A binder for this site on NudI, a nucleoside triphosphatase from Salmonella typhimurium, faces a mixed chemical surface. Leucine and alanine side chains lie among charged groups and exposed backbone, so covering the nonpolar patches risks stripping water from polar atoms that then need new partners.

The target sequence is: MRQRTIVCPLIQNDGCYLLCKMADNRGVFPGQWALSGGGVEPGERIEEALRREIREELGEQLILSDITPWTFRDDIRIKTYADGRQEEIYMIYLIFDCVSANRDICINDEFQDYAWVKPEELALYDLNVATRHTLALKGLL

The starting nanobody is: EVQLLESGGGEVQPGGSLRLSCAASGFTVSDNIMSWYRQAPGKQREWVSVIFADGDTYYAESVKGRFTISRDNAKNTLYLQMSSLRAEDTAVYYCAKINPIGISSDRGPFAYWGQGTLVTVKP

Here is the predicted structure of the unmutated complex.
Amino acid sequence: MRQRTIVCPLIQNDGCYLLCKMADNRGVFPGQWALSGGGVEPGERIEEALRREIREELGEQLILSDITPWTFRDDIRIKTYADGRQEEIYMIYLIFDCVSANRDICINDEFQDYAWVKPEELALYDLNVATRHTLALKGLL
Amino acid sequence: EVQLLESGGGEVQPGGSLRLSCAASGFTVSDNIMSWYRQAPGKQREWVSVIFADGDTYYAESVKGRFTISRDNAKNTLYLQMSSLRAEDTAVYYCAKINPIGISSDRGPFAYWGQGTLVTVKP
């Protein structure tokens, strides 16, 4: 079973949380909303991975004033390929509380949109399952 | 045309139970993200519960363990079963259909709302 370690920044600014709309537009449904984040590469330290993913996905103008390890969770995802093959992937999520000093976002092509969302409005977004779990652990969903 | 009609509100003693209904037309409830919100006098509207299209449910901390969101596909109806009601649950309760969030920063979250049904929990 393949294993992936994901660094996942839960970023807030002035009481709002950053959500990004995934560029996955397959089928007729709108893309789901997610937290930013990505895989730790071979030889990479966890903080290096987190700062790299934030820079790559959200741009170089976003200024983080605080980064704090918060929690972790794991899951087994089943990826189904077009030919019907299934792959089990063991996922480890390392989740960080992040505070930004500004809201300057330049998303990369993994996303099609972003929003700074008040806590009481998070449930208005079509959140992917992983993001729902993280927000529920935080007491926000 | 999307329509949401809430019913089932009323007066109840502390510790009592009510079931709210939201009859929907113009769309299929089970294909959509559906939510309950409430607004107490003089307060901002607050989120209560959500059911996602895949059936996952989530609750605000203040109602967790006391309220249950559900849906009936044959009747195209959303429900909120409320139990162990408290004075602070007094509010107008609104059913909401979540619309997809558009592209760009000039859109906000958008939902279709019903007219609401009043729940009053006696002191």
């Amino acid at each position: 079973m393949r294993q992936r370690t994901i660094v996942c920044p839960l970023i807030q600014n002035d009481g709002c949380y950053l959500l990004c709309k995934m560029a996955d537009n397959r089928g007729v449904f709108p893309g789901q909303w997610a937290l930013s984040g990505g895989g730790v590469e071979p030889g990479e330290r966890i903080e290096e991975a987190l700062r790299r993913e934030i820079r790559e996905e959200l741009g170089e103008q976003l200024i983080l004033s605080d980064i704090t390890p918060w929690t972790f969770r794991d899951d087994i995802r089943i990826k189904t390929y077009a030919d019907g093959r299934q792959e089990e992937i063991y996922m480890i999520y390392l989740i960080f509380d992040c505070v930004s000093a500004n809201r300057d976002i330049c998303i990369n092509d993994e996303f099609q949109d972003y929003a700074w969302v008040k806590p009481e409005e998070l449930a208005l977004y079509d959140l992917n399952v992983a993001t729902r779990h993280t927000l529920a652990l935080k007491g926000l969903l | 045309e999307v329509q949401l009609l809430e019913s089932g509100g009323g007066e109840v003693q502390p510790g009592g139970s009510l079931r709210l209904s939201c009859a929907a037309s113009g769309f299929t409830v089970s294909d959509n993200i559906m939510s309950w919100y409430r607004q107490a006098p003089g307060k901002q509207r607050e989120w209560v519960s959500v059911i996602f299209a895949d059936g996952d449910t989530y609750y605000a901390e203040s109602v967790k363990g006391r309220f249950t969101i559900s849906r009936d596909n044959a009747k195209n109806t959303l429900y909120l079963q409320m139990s162990s009601l408290r004075a602070e649950d007094t509010a107008v309760y609104y059913c909401a259909k979540i619309n997809p969030i558009g592209i760009s920063s000039d859109r906000g979250p958008f939902a279709y709302w019903g007219q609401g049904t009043l729940v009053t929990v006696k002191p």

Residues are numbered sequentially along each chain, without an antibody numbering scheme. The structures and binding effects described here are computed, so they are plausible estimates and not measurements.

## Candidate 1

The replacement F52->Y, in CDR2, slightly improves predicted binding. Phenylalanine lies against target L127 and R132. Tyrosine keeps both contacts, reaches target D126 and forms a hydrogen bond to the backbone of target Y125. That bond may explain the gain, although binder S104 loses its backbone hydrogen bond to target D113. This candidate becomes the current lead.

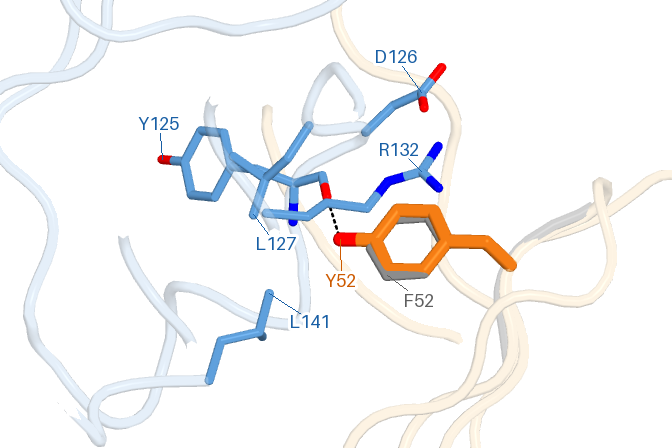
F52->Y, with the old side chain gray, the new one orange, and target Y125, D126, L127 and R132 blue. Dashes in these pictures mark polar contacts in a single prediction; the text follows the consensus of the predictions, so the two can differ.

## Candidate 2

With Y58->L in CDR2, computed binding falls sharply. The tyrosine rests against target R132, A136 and L141, whereas the leucine variant has no reliable placement. A smaller, branched side chain probably cannot cover the same surface.

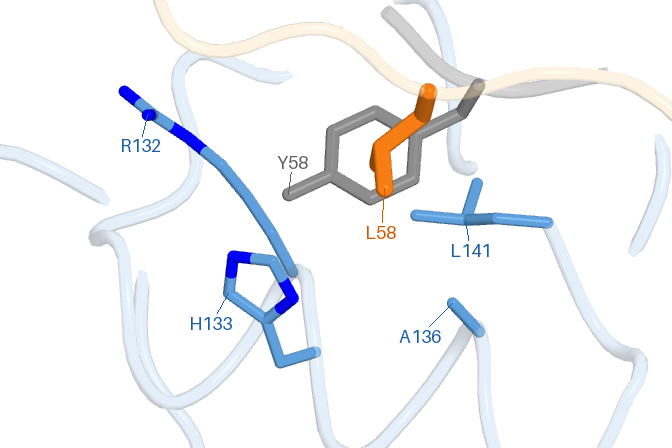
Y58->L beside target R132, H133, A136 and L141.

## Candidate 3

D54->W, also in CDR2, greatly reduces predicted binding. Aspartate forms a salt bridge with target R132, which a bulky, neutral indole cannot reproduce. No dependable complex emerges, plausibly because that charge pair is gone.

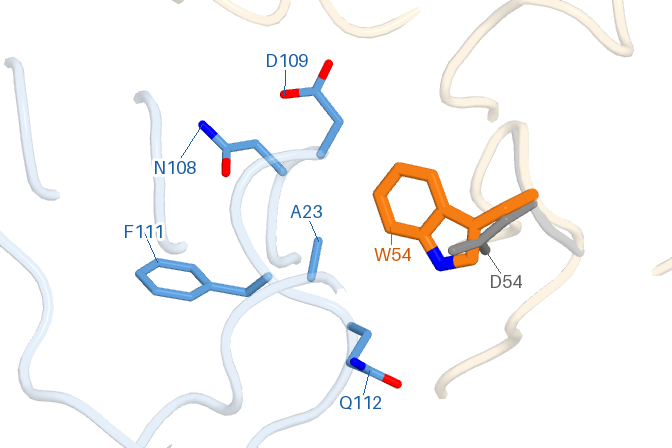
D54->W with target A23, N108, D109 and F111.

## Candidate 4

Combining Y52->W, Y58->Q and I101->F sends computed binding far down. Both tyrosines bordering target R132 are removed, while I101 in CDR3 only grazes target K21 in the lead. The tyrosines are the likelier cause, but the new arrangement is uncertain and the effects cannot be separated.

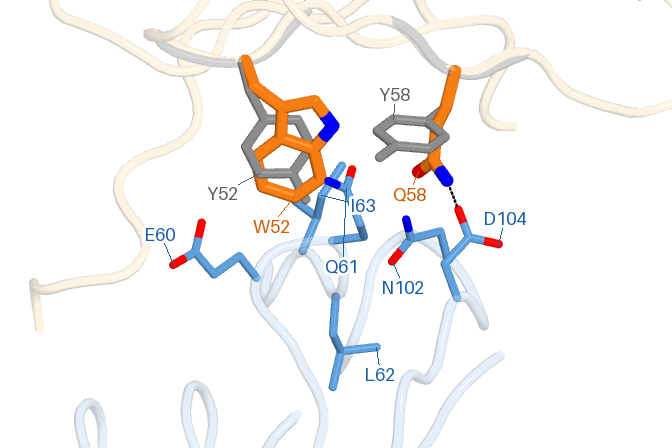
Y52->W and Y58->Q with target E60, Q61, L62 and I63.

## Candidate 5

Predicted binding is essentially unchanged by I33->R, G102->V and P109->W. In CDR1, arginine keeps isoleucine's contact with target D126, adding a salt bridge to it and hydrogen bonds to the target backbone at A123 and L124. In CDR3, V102 meets target P30, and W109 covers target L124 as well as Y125.

Binder Y52 and D56 also gain hydrogen bonds, but Y52 loses its contact with target D126, and I98 leaves target L124. These losses, or the cost of desolvating polar groups, may cancel the gains. The replacements are not kept.

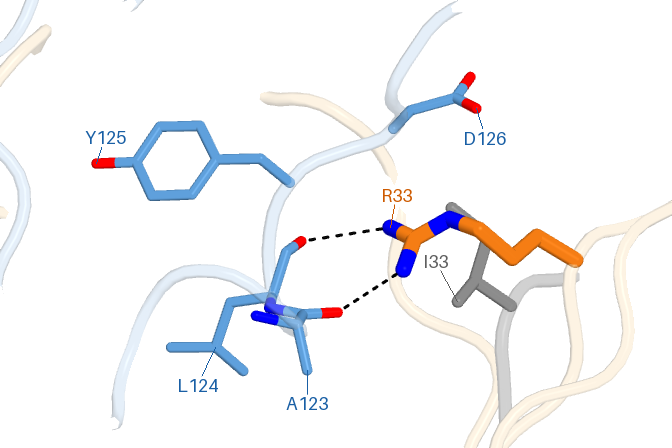
I33->R beside target A123, L124, Y125 and D126.

## Candidate 6

Y59->W in CDR2 causes a large drop in computed binding. The tyrosine only brushes target L141, and the variant cannot be placed with confidence, so the contacts do not explain the loss.

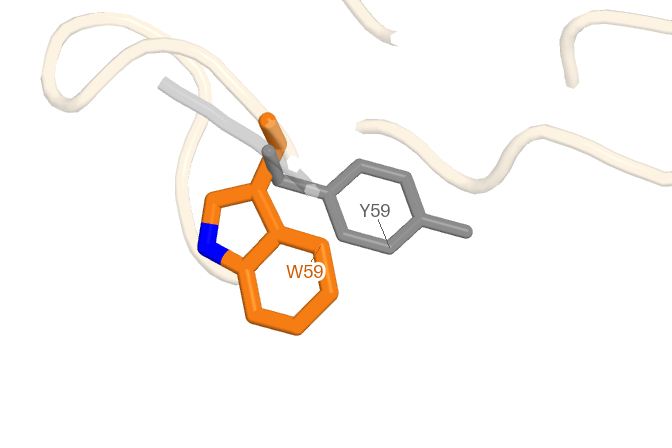
Y59->W, with no target residue close enough to be drawn.

## Candidate 7

After D54->R, predicted binding is much reduced. A positive side chain replaces the acidic partner of target R132, and no clear binding mode remains. Repulsion may contribute, but neutral tryptophan also fares badly here, which points to the missing carboxylate.

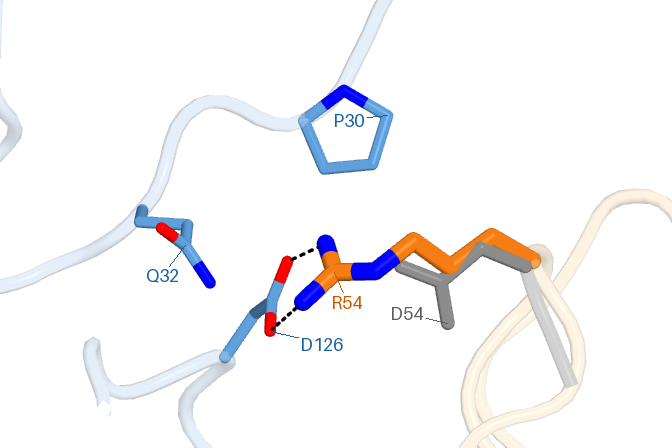
D54->R with target P30, Q32 and D126.

## Candidate 8

Together, Y52->F, P100->Y and S105->G leave computed binding about level. F52 keeps the ring contacts but gives up the hydrogen bond to target Y125. In CDR3, Y100 trades proline's contact with target P30 for K21, W33 and D113. It also hydrogen-bonds to that aspartate, as do the backbones of binder S104 and G105. These additions may offset the lost hydroxyl, and the current lead stays.

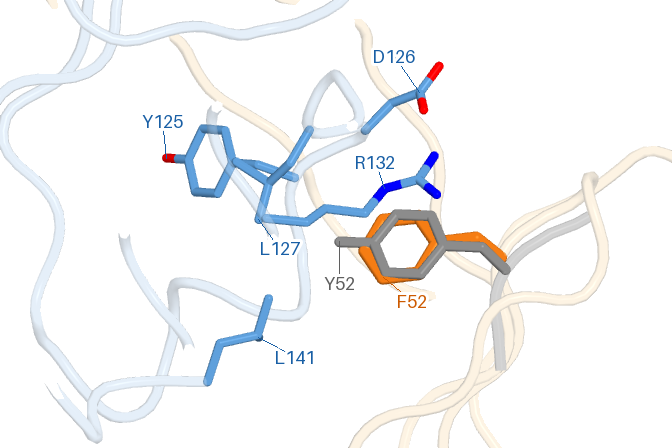
Y52->F beside target Y125, D126, L127 and R132.

## Candidate 9

Computed binding drops steeply with D54->W, P100->D and I101->E. The salt bridge to target R132 is removed, and acids replace residues near target P30 and K21, leaving no trustworthy structure. Since D54->W alone causes a large loss, little can be concluded about the new acids.

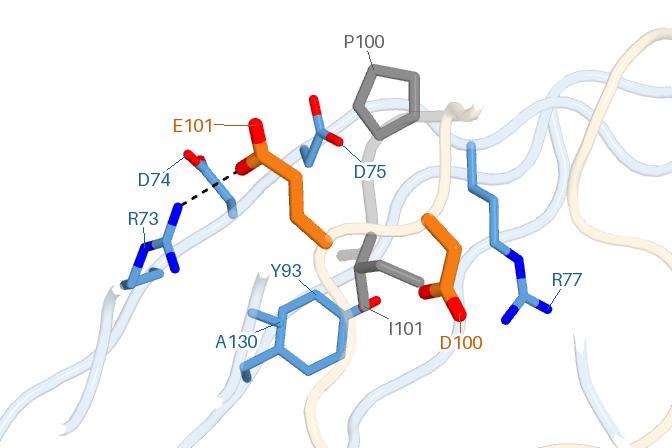
P100->D and I101->E with target R73, D74, D75 and R77.

## Candidate 10

Y52->K, I98->M and P109->F strongly reduce predicted binding. In the lead, these positions engage the target stretch from L124 to L127; the variant's contacts are unresolved. Exchanging the ring next to target R132 for a positive lysine is a plausible cause, though it is not tested alone.

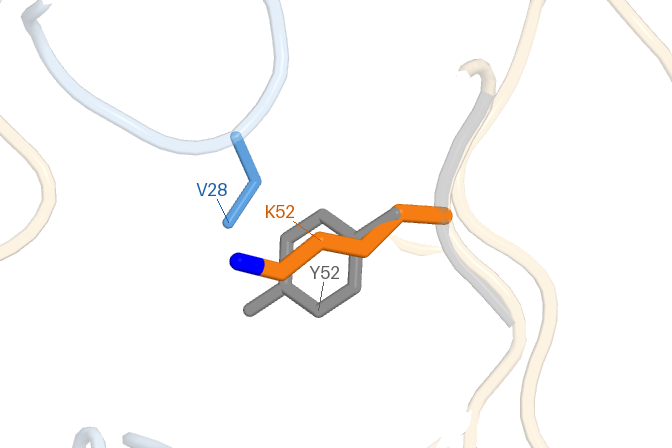
Y52->K with target V28.

## Candidate 11

With Y52->Q, D56->Y and Y58->W, computed binding probably goes down. Q52 hydrogen-bonds to the target backbone at A123 and Y125 but lacks the ring's packing. Y56 leans on target R132 where aspartate forms a salt bridge, and W58 exchanges target A136 for A123. The binder also shifts, rearranging its contacts around target L124 and Y125 and separating framework W47 from target L141. No single replacement can be blamed, and none is kept.

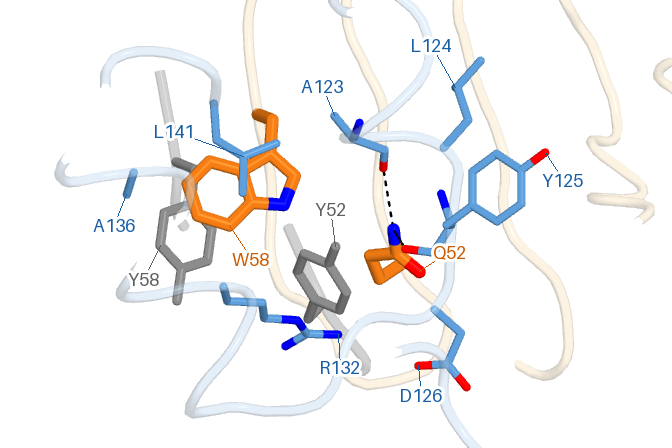
Y52->Q and Y58->W with target A123, Y125, R132, A136 and L141.

## Candidate 12

I33->H makes no appreciable difference to predicted binding. Histidine still touches target D126, and adds packing against target Y125 and hydrogen bonds to the target backbone at L124 and Y125. Binder S35 and P100 gain hydrogen bonds too, while I98 takes over from P109 against target Y125. The new bonds may merely repay those lost to water. The lead retains I33.

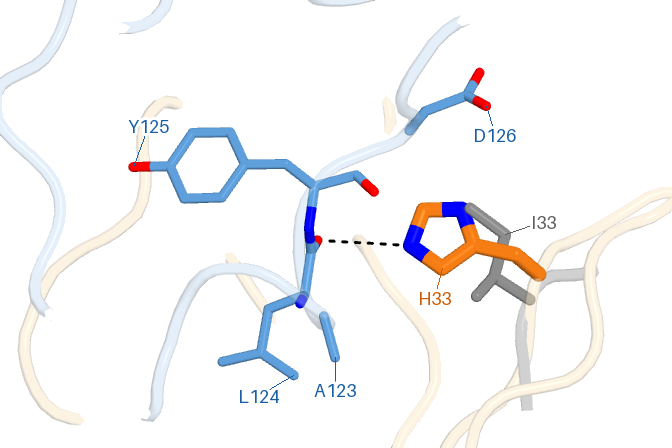
I33->H beside target A123, L124, Y125 and D126.

## Candidate 13

P109->E lowers computed binding substantially. Proline sits against target Y125, and the glutamate variant has no well-defined position. A negative charge may be unwelcome near this part of the target, which includes D126.

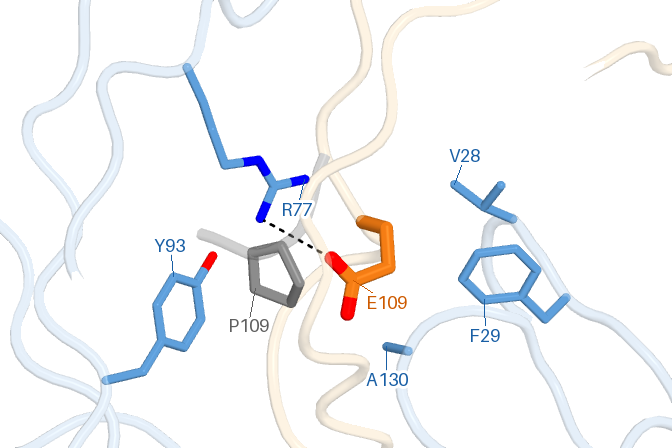
P109->E with target V28, F29, R77 and Y93.

## Candidate 14

The set I33->V, G102->Q and S104->A leaves predicted binding far weaker. In the lead, I33 contacts target D126, G102 skims target K21, and S104 has no consistent partner. With no reliable model of the variant, these modest contacts do not account for the decline.

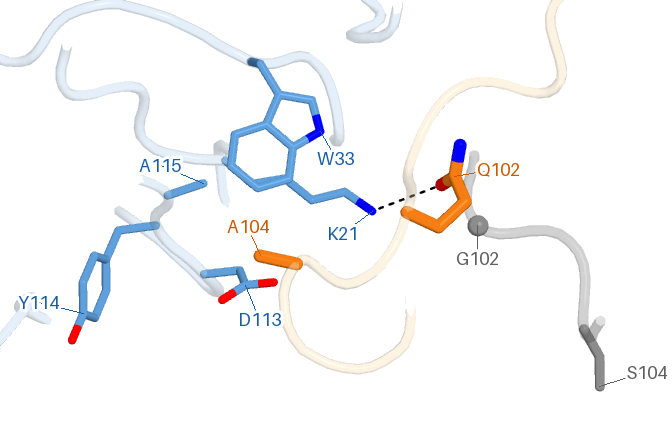
G102->Q and S104->A with target K21, W33 and D113.

## Candidate 15

With D56->E, G102->K and P109->Q, computed binding rises sharply. Glutamate, one methylene longer than aspartate, keeps the salt bridge to target R132 and also packs against and hydrogen-bonds to target H133. K102 bonds to target K21 through its backbone, while Q109 gives up proline's contact with target Y125 and finds no steady partner.

Elsewhere, the backbone of binder I101 gains hydrogen bonds to target W33 and the backbone of target L124, and framework E61 meets target G139. Binder Y37 and Y52 lose contact with target L124 and D126, respectively. Longer reach at position 56 and a reseated CDR3 may both contribute, but neither is isolated. All three replacements pass into the current lead.

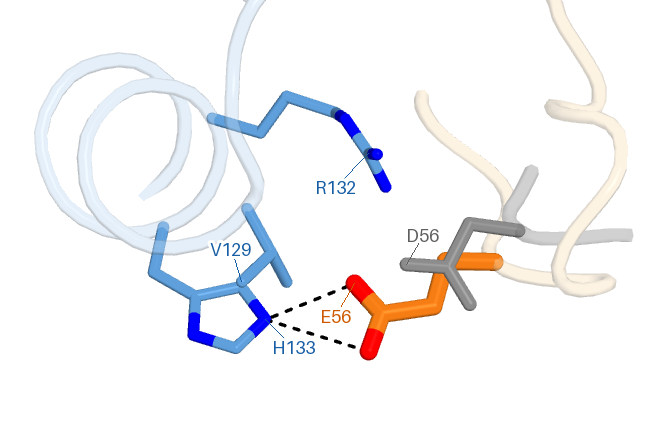
D56->E beside target V129, R132 and H133.

## Candidate 16

Predicted binding is heavily reduced by D54->Q. Glutamine can form hydrogen bonds but cannot replace the salt bridge to target R132, and the complex becomes uncertain. Aromatic, basic and neutral polar replacements all fare poorly here, suggesting that the negative charge matters even with binder E56 present.

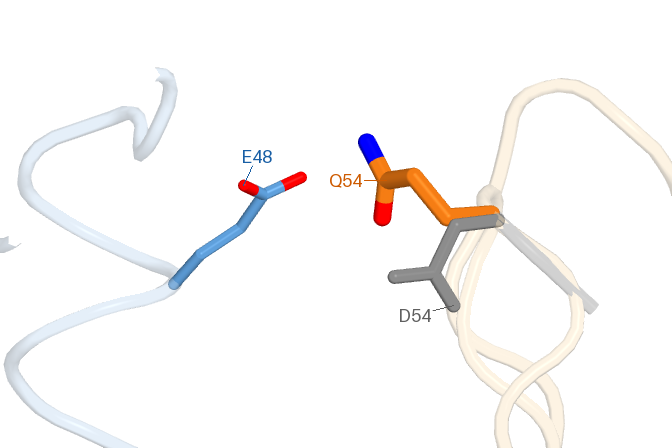
D54->Q with target E48.

## Candidate 17

Introducing I33->Y, Y58->Q and I98->Y brings computed binding far below the lead's. Larger rings replace the isoleucines against target D126 and L124, and the ring covering target R132, A136 and L141 is removed. No convincing arrangement results. Losing Y58 is a likely factor, given candidate 2, although crowding may add to it.

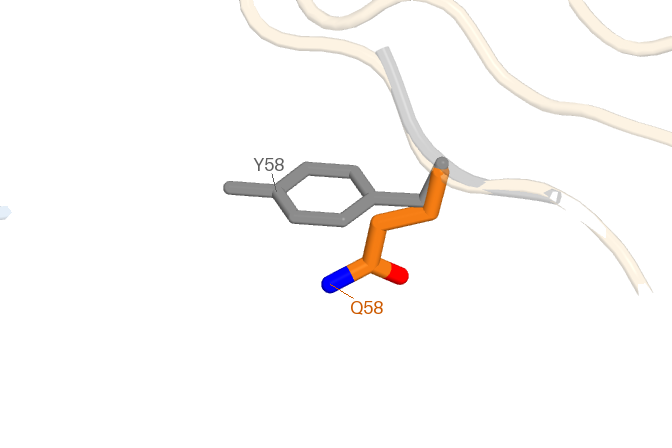
Y58->Q, with no target residue near enough to be shown.

## Candidate 18

I103->S in CDR3 improves predicted binding. Both side chains make only glancing contact with target W33 and D113, so the contacts offer no clear explanation. A small polar residue may simply suit this loop position better. The replacement is kept.

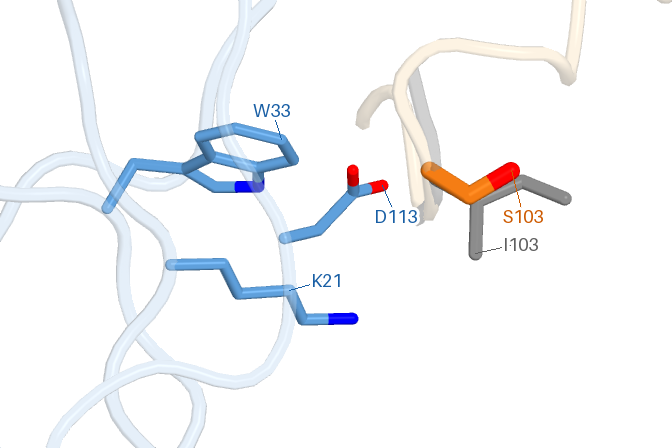
I103->S beside target K21, W33 and D113.

## What the predictions favor

Candidate 18 ranks highest, with a confidently modelled interface and predicted binding far above that of the starting nanobody. It carries F52->Y, D56->E, G102->K, I103->S and P109->Q.

Its sequence is: EVQLLESGGGEVQPGGSLRLSCAASGFTVSDNIMSWYRQAPGKQREWVSVIYADGETYYAESVKGRFTISRDNAKNTLYLQMSSLRAEDTAVYYCAKINPIKSSSDRGQFAYWGQGTLVTVKP

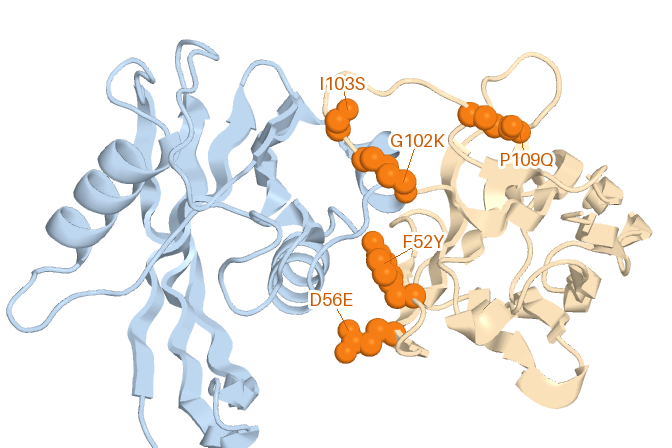
The whole final complex, with the target pale blue, the binder pale orange and side chains that differ from the start as orange spheres.

The predictions favor a CDR2 that surrounds target R132 with acids and aromatic rings. Binder D54 supplies a salt bridge, and E56 supplies another while reaching target H133. Binder Y58 covers target A136 and L141, and tyrosine has a slight edge over phenylalanine at position 52, probably through its bond to the target backbone.

Around this center, binder W47, I98 and F110 provide nonpolar cover for target A123, L124 and L141. The CDR3 backbone at I101, K102 and S104 hydrogen-bonds to target W33, L124, K21 and D113, with serine preferred over isoleucine at binder position 103.

The predictions argue against removing the binder's charge at 54 or its ring at 58, and against tryptophan at 59 or glutamate at 109. Extra hydrogen bonds from position 33 bring no evident gain, so a longer list of contacts is not enough to raise computed binding.